# Tuning an antibody Fv against a DUF1236 domain protein

Target, a DUF1236 domain-containing protein from Hyphomicrobiales: MKEVHVAPVKEVDFTVSVGMTIPKKVRLERLPPRVVKIVPQYKGYRFFILADGRIVIVDPDALTIVYIIEA

Starting Fv: VH: QVQLVQSGAEVKKPGSSVKVSCKASGYTFRTYYMSWVRQAPGQGLEWMGRILPILDGENYAQKFQGRVTITADKSTSTAYMELSSLRSEDTAVYYCAREYQTAYLRGIMDYWGQGTTVTVSS VL: QSVLTQPPSASGTPGQRVTISCSGSSSNIGDNSVNWYQQLPGTAPKLLIYDNNKRPRGVPDRFSGSKSGTSASLAISGLQSEDEADYYCAAFDSSDEVSVFGGGIKLTVL

The predicted pose of the binder on its target:
């Protein structure tokens, strides 16, 4: 049976590294409360996840990458 | 091949709890959201919540807040959904579904489990 | 009650084109991509359309989607008997960071 799936593609046209600015169109999500409890310095920060599994933490006011969790 | 295999059918009494499992294979379990969706007989799909295993971050539909607990065991690549204080209206088929997402896209349920029938009767 | 609004049923004859509508709000369809799911009787749902108008591999090109404002449409051209199924629209809702579904539409082919 042929599976229906979304093919992976290179998804972003910006540099993903700490210190870089992200486009406003990136969909940011609130960090889980458990993560904020462990690392309180990220209170109010957001994240997005890439198709390759990296999790990118962002200062939402500056739209800058502050940390990357490798997949 | 991506596969999501769910635990077997359950018959439960009102007031009890049910815990459904969803074992994933064929992809990196920890970095994809896993959603839970239910469907009562003759009714539509109803999203219950999801978890991102790598962050242990769950989010629930308001209707289920306080009654549902979604968890993930990264070592076995298995997601769980537990629904408490069961009532007859909780009789439904419960599905797990993997969510594909990117920096720009959310909520794409590209692979689904086979479904688990939960019947709540006295 | 579903968050996204779909008509409860639609019908068409083989070879015809049918359009299935879905209506939402600014926080869901307005801000986010629309996905469509097909559910054949007795089976799990299957992803049919994602990101408004994209087909996963294996979905025939007679299925197409579009979005305008807070509304979305699924079109099925060259209708076939195996297209008789329930169809659901879905979207992420930015206000609560949840996913929401339409109520589903039963498509009858005759």
């Amino acid at each position: 049976m042929k599976e229906v799936h979304v093919a992976p593609v290179k998804e972003v046209d910006f540099t993903v590294s700490v210190g870089m600015t992200i486009p406003k169109k990136v969909r940011l999500e609130r960090l889980p409360p458990r993560v904020v409890k462990i690392v309180p310095q990220y209170k109010g920060y957001r994240f997005f996840i890439l198709a390759d599994g990296r999790i990118v933490i962002v200062d939402p006011d500056a739209l800058t990458i502050v940390y990357i969790i490798e997949a | 091949q991506v596969q999501l295999v769910q635990s077997g059918a359950e018959v439960k009494k009102p007031g009890s709890s049910v815990k459904v499992s969803c074992k994933a294979s064929g992809y990196t379990f920890r970095t994809y959201y896993m959603s839970w969706v239910r469907q009562a007989p003759g009714q539509g799909l109803e999203w219950m919540g999801r978890i991102l295993p790598i962050l242990d971050g769950e989010n629930y539909a308001q209707k289920f807040q306080g009654r549902v607990t979604i968890t993930a065991d990264k070592s076995t690549s298995t997601a769980y959904m537990e629904l408490s204080s069961l009532r007859s209206e909780d009789t439904a088929v419960y599905y797990c579904a993997r969510e594909y997402q990117t920096a720009y896209l959310r909520g794409i349920m590209d692979y689904w489990g086979q479904g688990t029938t939960v019947t709540v009767s006295s | 009650q579903s968050v996204l609004t779909q008509p409860p049923s639609a019908s068409g004859t083989p070879g015809q084109r049918v359009t299935i509508s879905c209506s939402g709000s600014s926080s869901n369809i307005g801000d986010n991509s629309v996905n469509w799911y097909q559910q054949l009787p007795g089976t799990a749902p299957k992803l049919l359309i994602y990101d408004n108008n994209k087909r996963p591999r294996g979905v025939p090109d007679r299925f197409s989607g579009s979005k305008s404002g807070t509304s979305a449409s699924l079109a099925i051209s060259g209708l076939q008997s195996e297209d008789e199924a329930d169809y659901y629209c879905a979207a992420f809702d930015s206000s609560d960071e949840v996913s929401v579904f339409g109520g589903g539409i039963k498509l009858t082919v005759l």

The site centres on the target's F47–L50 strand, the K25–R30 loop and the helical R34 and V35, with both ends of the chain joining in. The heavy chain covers the hydrophobic middle, while the light chain meets R27, R30 and the N-terminal stretch.

Antibody residues carry HC (heavy chain) or LC (light chain) and are numbered sequentially along each chain; unprefixed residues are the target's. All structures, and the effect of every swap, come from computational prediction rather than experiment. Each design is built on and compared with the best so far, called the template.

## 1. HC Q101R + HC A103P

This CDR-H3 pair is predicted to bind better and becomes the template. HC R101 keeps the glutamine's contact with I49, reaches on to D52 and G53, and hydrogen-bonds to the backbone of L50 and A51. HC P103 retains the backbone hydrogen bond to R27 and the contact with F48, trading V26 for L50. Arginine's reach and proline's rigidity could both help, but their effects aren't separated here.

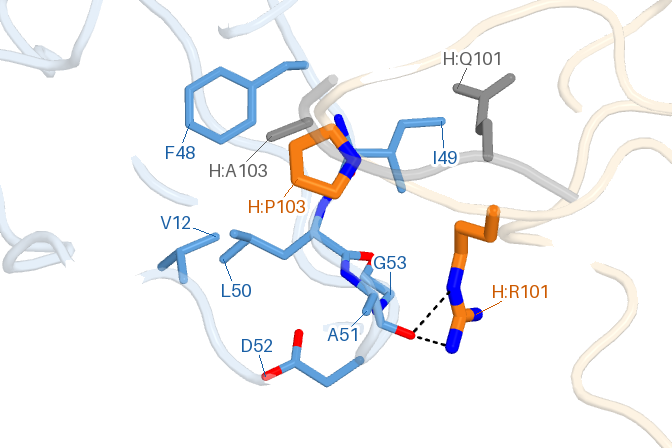
HC Q101R + HC A103P beside F48–G53, with old side chains gray, new ones orange and target residues blue. In every panel, a dashed line is a polar contact in that particular model; the discussion ignores those that don't recur across predictions.

## 2. HC R101Y

Predicted binding is weaker, so the arginine stays. Tyrosine lies against I49 and bonds to its backbone, but gives up the contacts along L50–G53. A stiff ring with a single hydroxyl probably suits this turn less than a flexible side chain rich in hydrogen-bond donors.

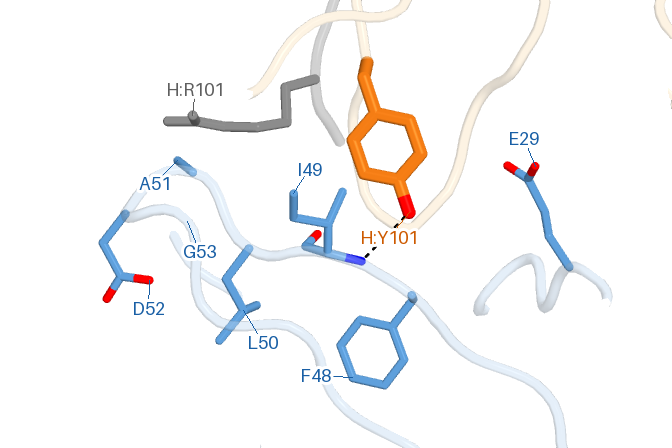
HC R101Y with E29 and the F48–G53 stretch.

## 3. HC L52M

This CDR-H2 swap underperforms badly in silico and is dropped. Leucine touches both F47 and I49, whereas methionine keeps only I49. The HC R50 salt bridge to E29 and the HC Y33 contact with I49 also disappear. Both side chains are hydrophobic, so leucine's branched shape seems to be what matters.

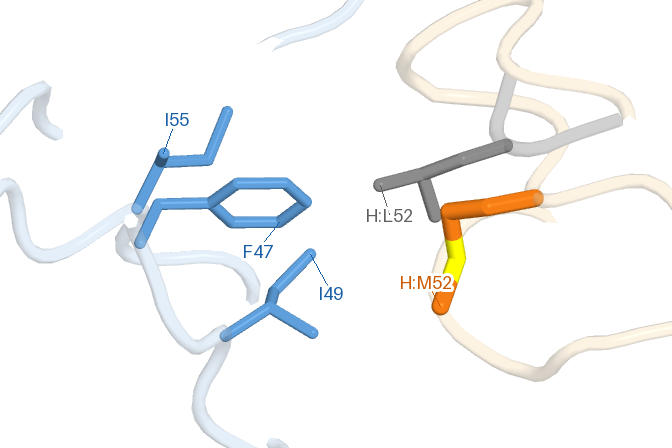
HC L52M next to F47, I49 and I55.

## 4. HC T102S

The serine design outperforms the template in silico and replaces it. Either residue only grazes V9 and I49. Elsewhere, LC D31 gains a salt bridge to R27, while HC R106 loses its bridge to E29 and HC R101 its bond to L50. These mixed changes don't clearly explain the gain.

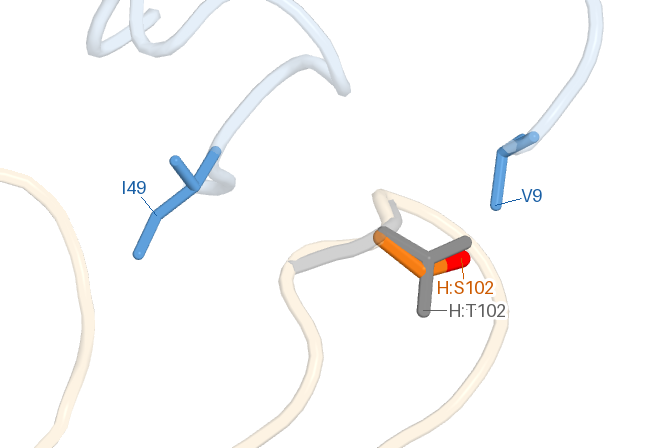
HC T102S near V9 and I49.

## 5. HC D56E + HC E58T + HC L105I + LC N32D

Predicted binding is stronger, and all four swaps carry forward. In CDR-L1, LC D32 turns a hydrogen bond with R27 into a salt bridge. In CDR-H2, HC E56 keeps the bridge to R34, while HC T58 gives up the one glutamate made there. HC I105, like the leucine, hardly meets R27, and CDR-L3 picks up hydrogen bonds with R30. The new charge pair at R27 is a plausible contributor, though no swap is tested alone.

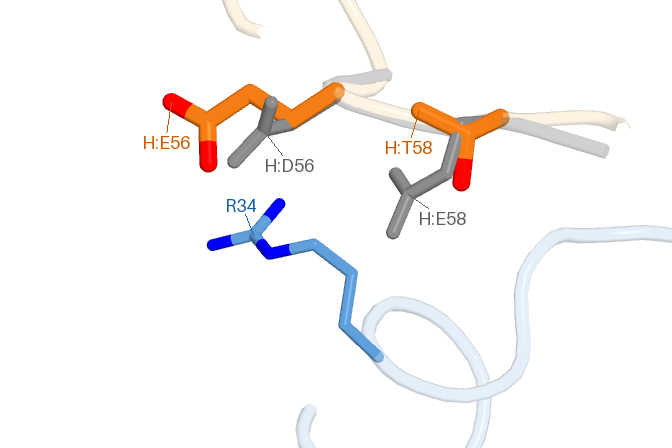
HC D56E + HC E58T beside R34.

## 6. HC R101Y

On the updated template, tyrosine is again predicted to bind worse and is not kept. It holds I49 but loses D52, G53 and the bond to A51's backbone. Seeing this in two backgrounds strengthens the inference that arginine's reach into the turn matters.

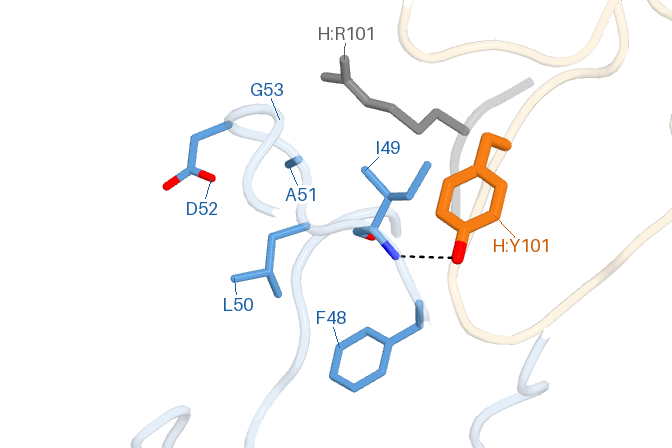
HC R101Y alongside F48–G53.

## 7. HC T31I

Isoleucine underperforms in silico, so CDR-H1 keeps its threonine. HC T31 sits against G53 and A71; the larger, greasier side chain contacts I49 instead, and HC R30 loses its hydrogen bond to A71's backbone. The new hydrophobic contact apparently doesn't repay letting go of the target's C terminus.

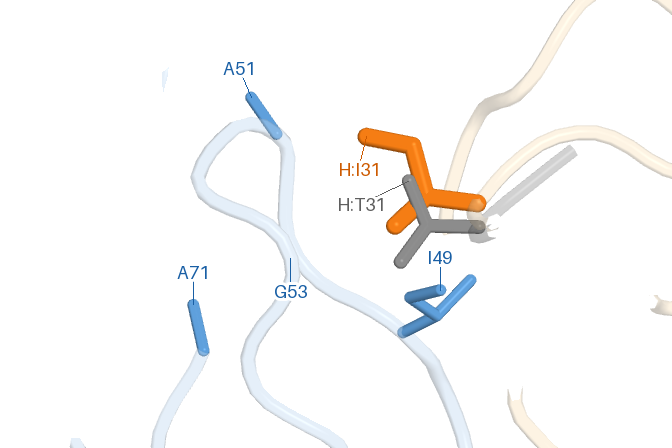
HC T31I among I49, A51, G53 and A71.

## 8. LC R57L

Predicted binding is essentially unchanged, and the template stands. Both versions of this CDR-L2 residue rest against H5 and share a main-chain hydrogen bond with it. That bond needs no particular side chain, which may explain the tolerance.

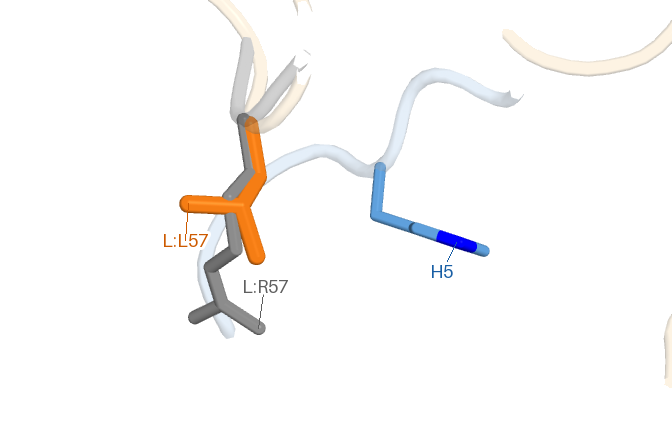
LC R57L next to H5.

## 9. HC P103L

This design is predicted to bind worse and is set aside. Leucine keeps F48 and the R27 backbone bond, but exchanges L50 for F14. CDR-H1 also loses its contact with G53 and its bond to A71. Perhaps the added contact is too modest to make up for proline's fit and rigidity.

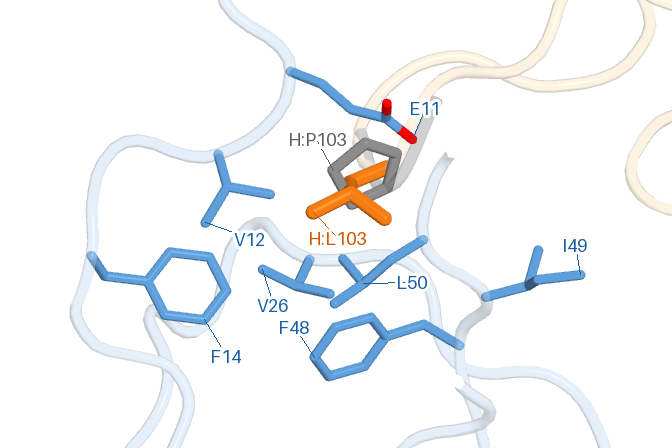
HC P103L with V12, F14, V26 and F48–L50.

## 10. HC T31R + HC P103A

Together these give weaker predicted binding, and neither is kept. HC R31 retains G53 and A71 and adds hydrogen bonds to the backbone of G53, I69 and E70. HC A103 gains a backbone bond with I49 but loses L50, and HC R101 comes off D52. Either swap could be responsible; extra hydrogen bonds don't guarantee a better prediction.

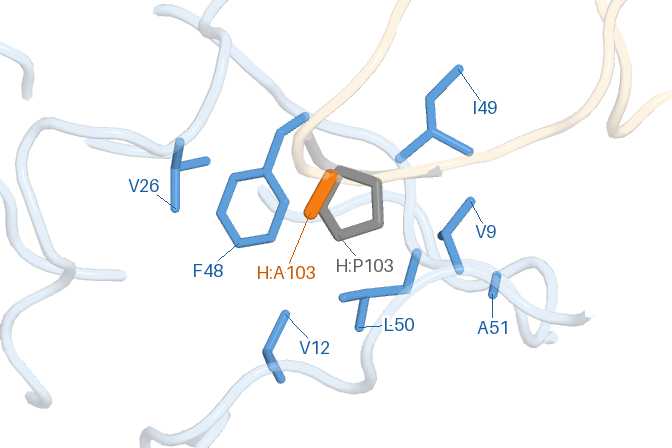
HC P103A with V9, V12, V26 and F48–A51.

## 11. HC P103W

Tryptophan is predicted to bind about as well as proline, which stays. It loses L50 but spreads across V12, F14, K25, V26 and F48, adding bonds to the backbone of K10 and I49. Meanwhile HC Y104 loses V12, K25 and V26. So there is room for bulk, but the indole largely takes over its neighbour's patch, and gains and losses may cancel.

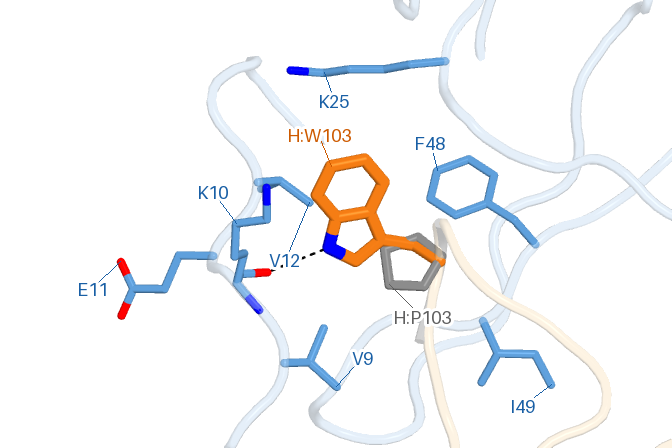
HC P103W near V9–V12, K25, F48 and I49.

## 12. HC S102T + HC R106D

Predicted binding is far weaker, and the pair is discarded. HC R106 lies along R27 and E29 and hydrogen-bonds to L28's backbone, despite sharing R27's charge. Aspartate loses all that and puts a negative charge beside E29, which is probably costly. HC T102 makes little contact, but it undoes the favourable swap of design 4, so it may share the blame.

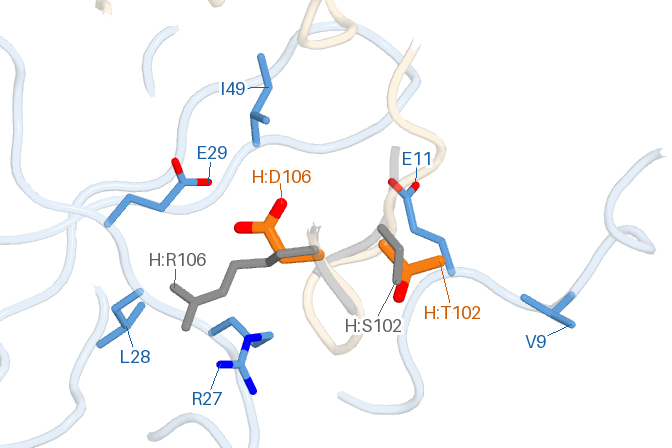
HC S102T + HC R106D with V9, E11, R27–E29 and I49.

## 13. HC Y104G

The glycine design is predicted to bind much worse, so tyrosine remains. Its ring covers V12, K25 and V26, whereas glycine merely brushes R27. HC P103 also loses its backbone bond with R27. Removing the ring probably both uncovers a nonpolar patch and loosens CDR-H3.

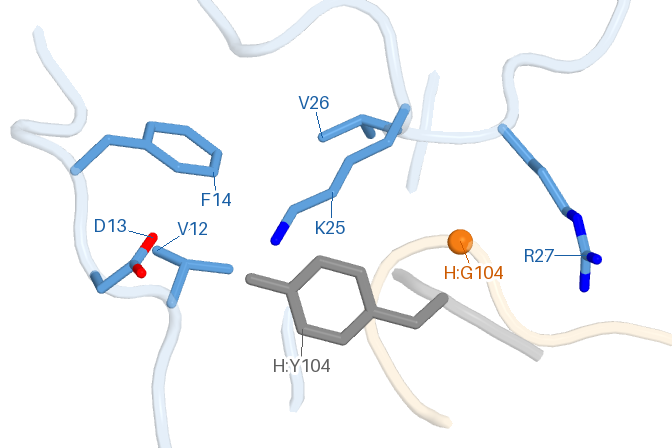
HC Y104G with V12–F14 and K25–R27.

## 14. HC L55R

Arginine underperforms by a wide margin in silico and is dropped. The leucine nestles against P32, V35 and F47, a hydrophobic patch where a long, charged side chain would likely be expensive to bury. The variant can't be placed reliably on the target, so that reading rests on leucine's contacts alone.

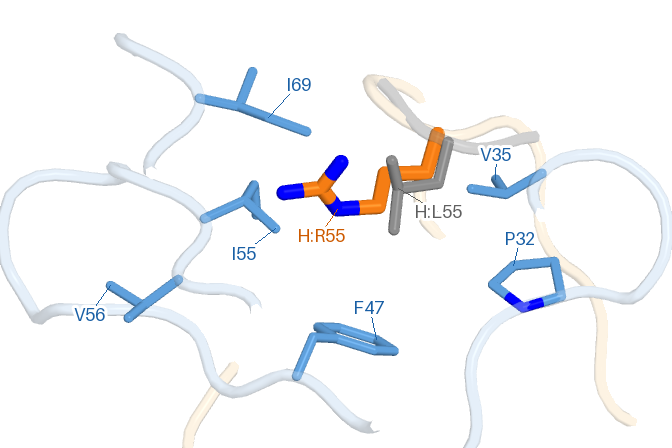
HC L55R laid onto the template's pose, near P32, V35, F47 and I55.

## 15. LC D31Q

This swap performs on par with the template in silico and isn't adopted. Glutamine keeps the backbone hydrogen bond to R27 but loses the salt bridge, while LC S94 gains a bond to R27. That bond and the neighbouring LC D32 may cover for the missing charge.

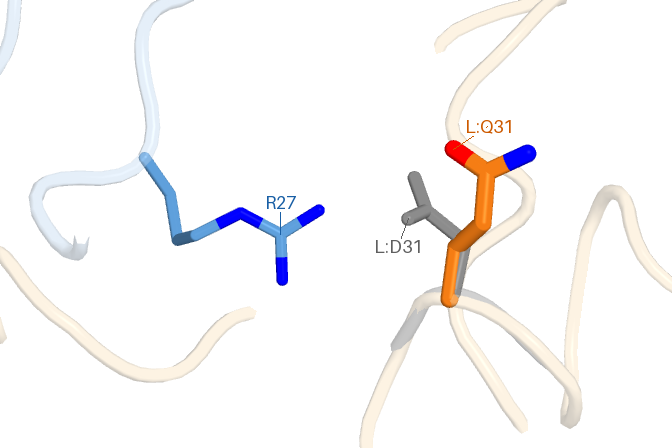
LC D31Q beside R27.

## 16. HC Y33N + LC Y50F

The pair is predicted to bind worse, leaving the template as it is. HC Y33 hydrogen-bonds to E29 and leans on both E29 and I49; asparagine makes no lasting contact, and the HC R50 bridge to E29 goes too. In the framework, LC F50 touches V6 just as tyrosine does. The contacts point toward the heavy-chain swap, though it isn't isolated.

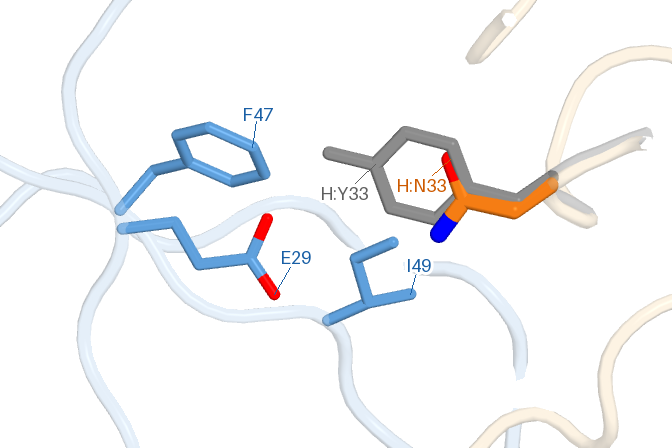
HC Y33N near E29, F47 and I49.

## The best design and what the target wants

Design 5 is the overall best, with much stronger predicted binding than the start and a confidently modelled interface. It carries HC D56E + HC E58T + HC Q101R + HC T102S + HC A103P + HC L105I + LC N32D.

Final Fv: VH: QVQLVQSGAEVKKPGSSVKVSCKASGYTFRTYYMSWVRQAPGQGLEWMGRILPILEGTNYAQKFQGRVTITADKSTSTAYMELSSLRSEDTAVYYCAREYRSPYIRGIMDYWGQGTTVTVSS VL: QSVLTQPPSASGTPGQRVTISCSGSSSNIGDDSVNWYQQLPGTAPKLLIYDNNKRPRGVPDRFSGSKSGTSASLAISGLQSEDEADYYCAAFDSSDEVSVFGGGIKLTVL

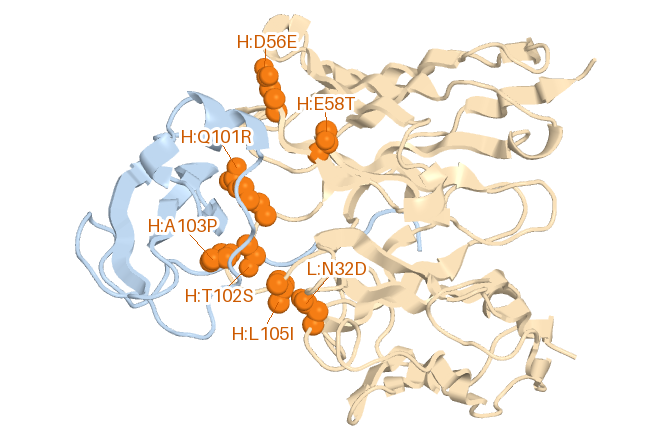
The final complex, with the target pale blue, the Fv pale orange and side chains that differ from the start as orange spheres.

The predictions favour a closely fitted hydrophobic core: HC L52 on F47 and I49, HC L55 against P32, V35 and F47, and the aromatic HC Y104 over V12, K25 and V26. Around it, they favour arginine at HC 101 for the A51–G53 turn, serine at HC 102, threonine at HC 31, and proline at HC 103, where tryptophan does about as well but leucine does not.

At the charged rim, the best model meets E29 with HC Y33, HC R50 and HC R106, R34 with HC E56, R27 with LC D31 and LC D32, and R30 and R46 with LC E97. Support here comes mostly from contacts and combined swaps, so it is less certain. LC 31 tolerates glutamine, and LC 57 leucine.

The predictions argue against reshaping HC L52, charging HC L55, stripping the ring from HC Y104, putting tyrosine at HC 101 and, more tentatively, placing an acid at HC 106 beside E29.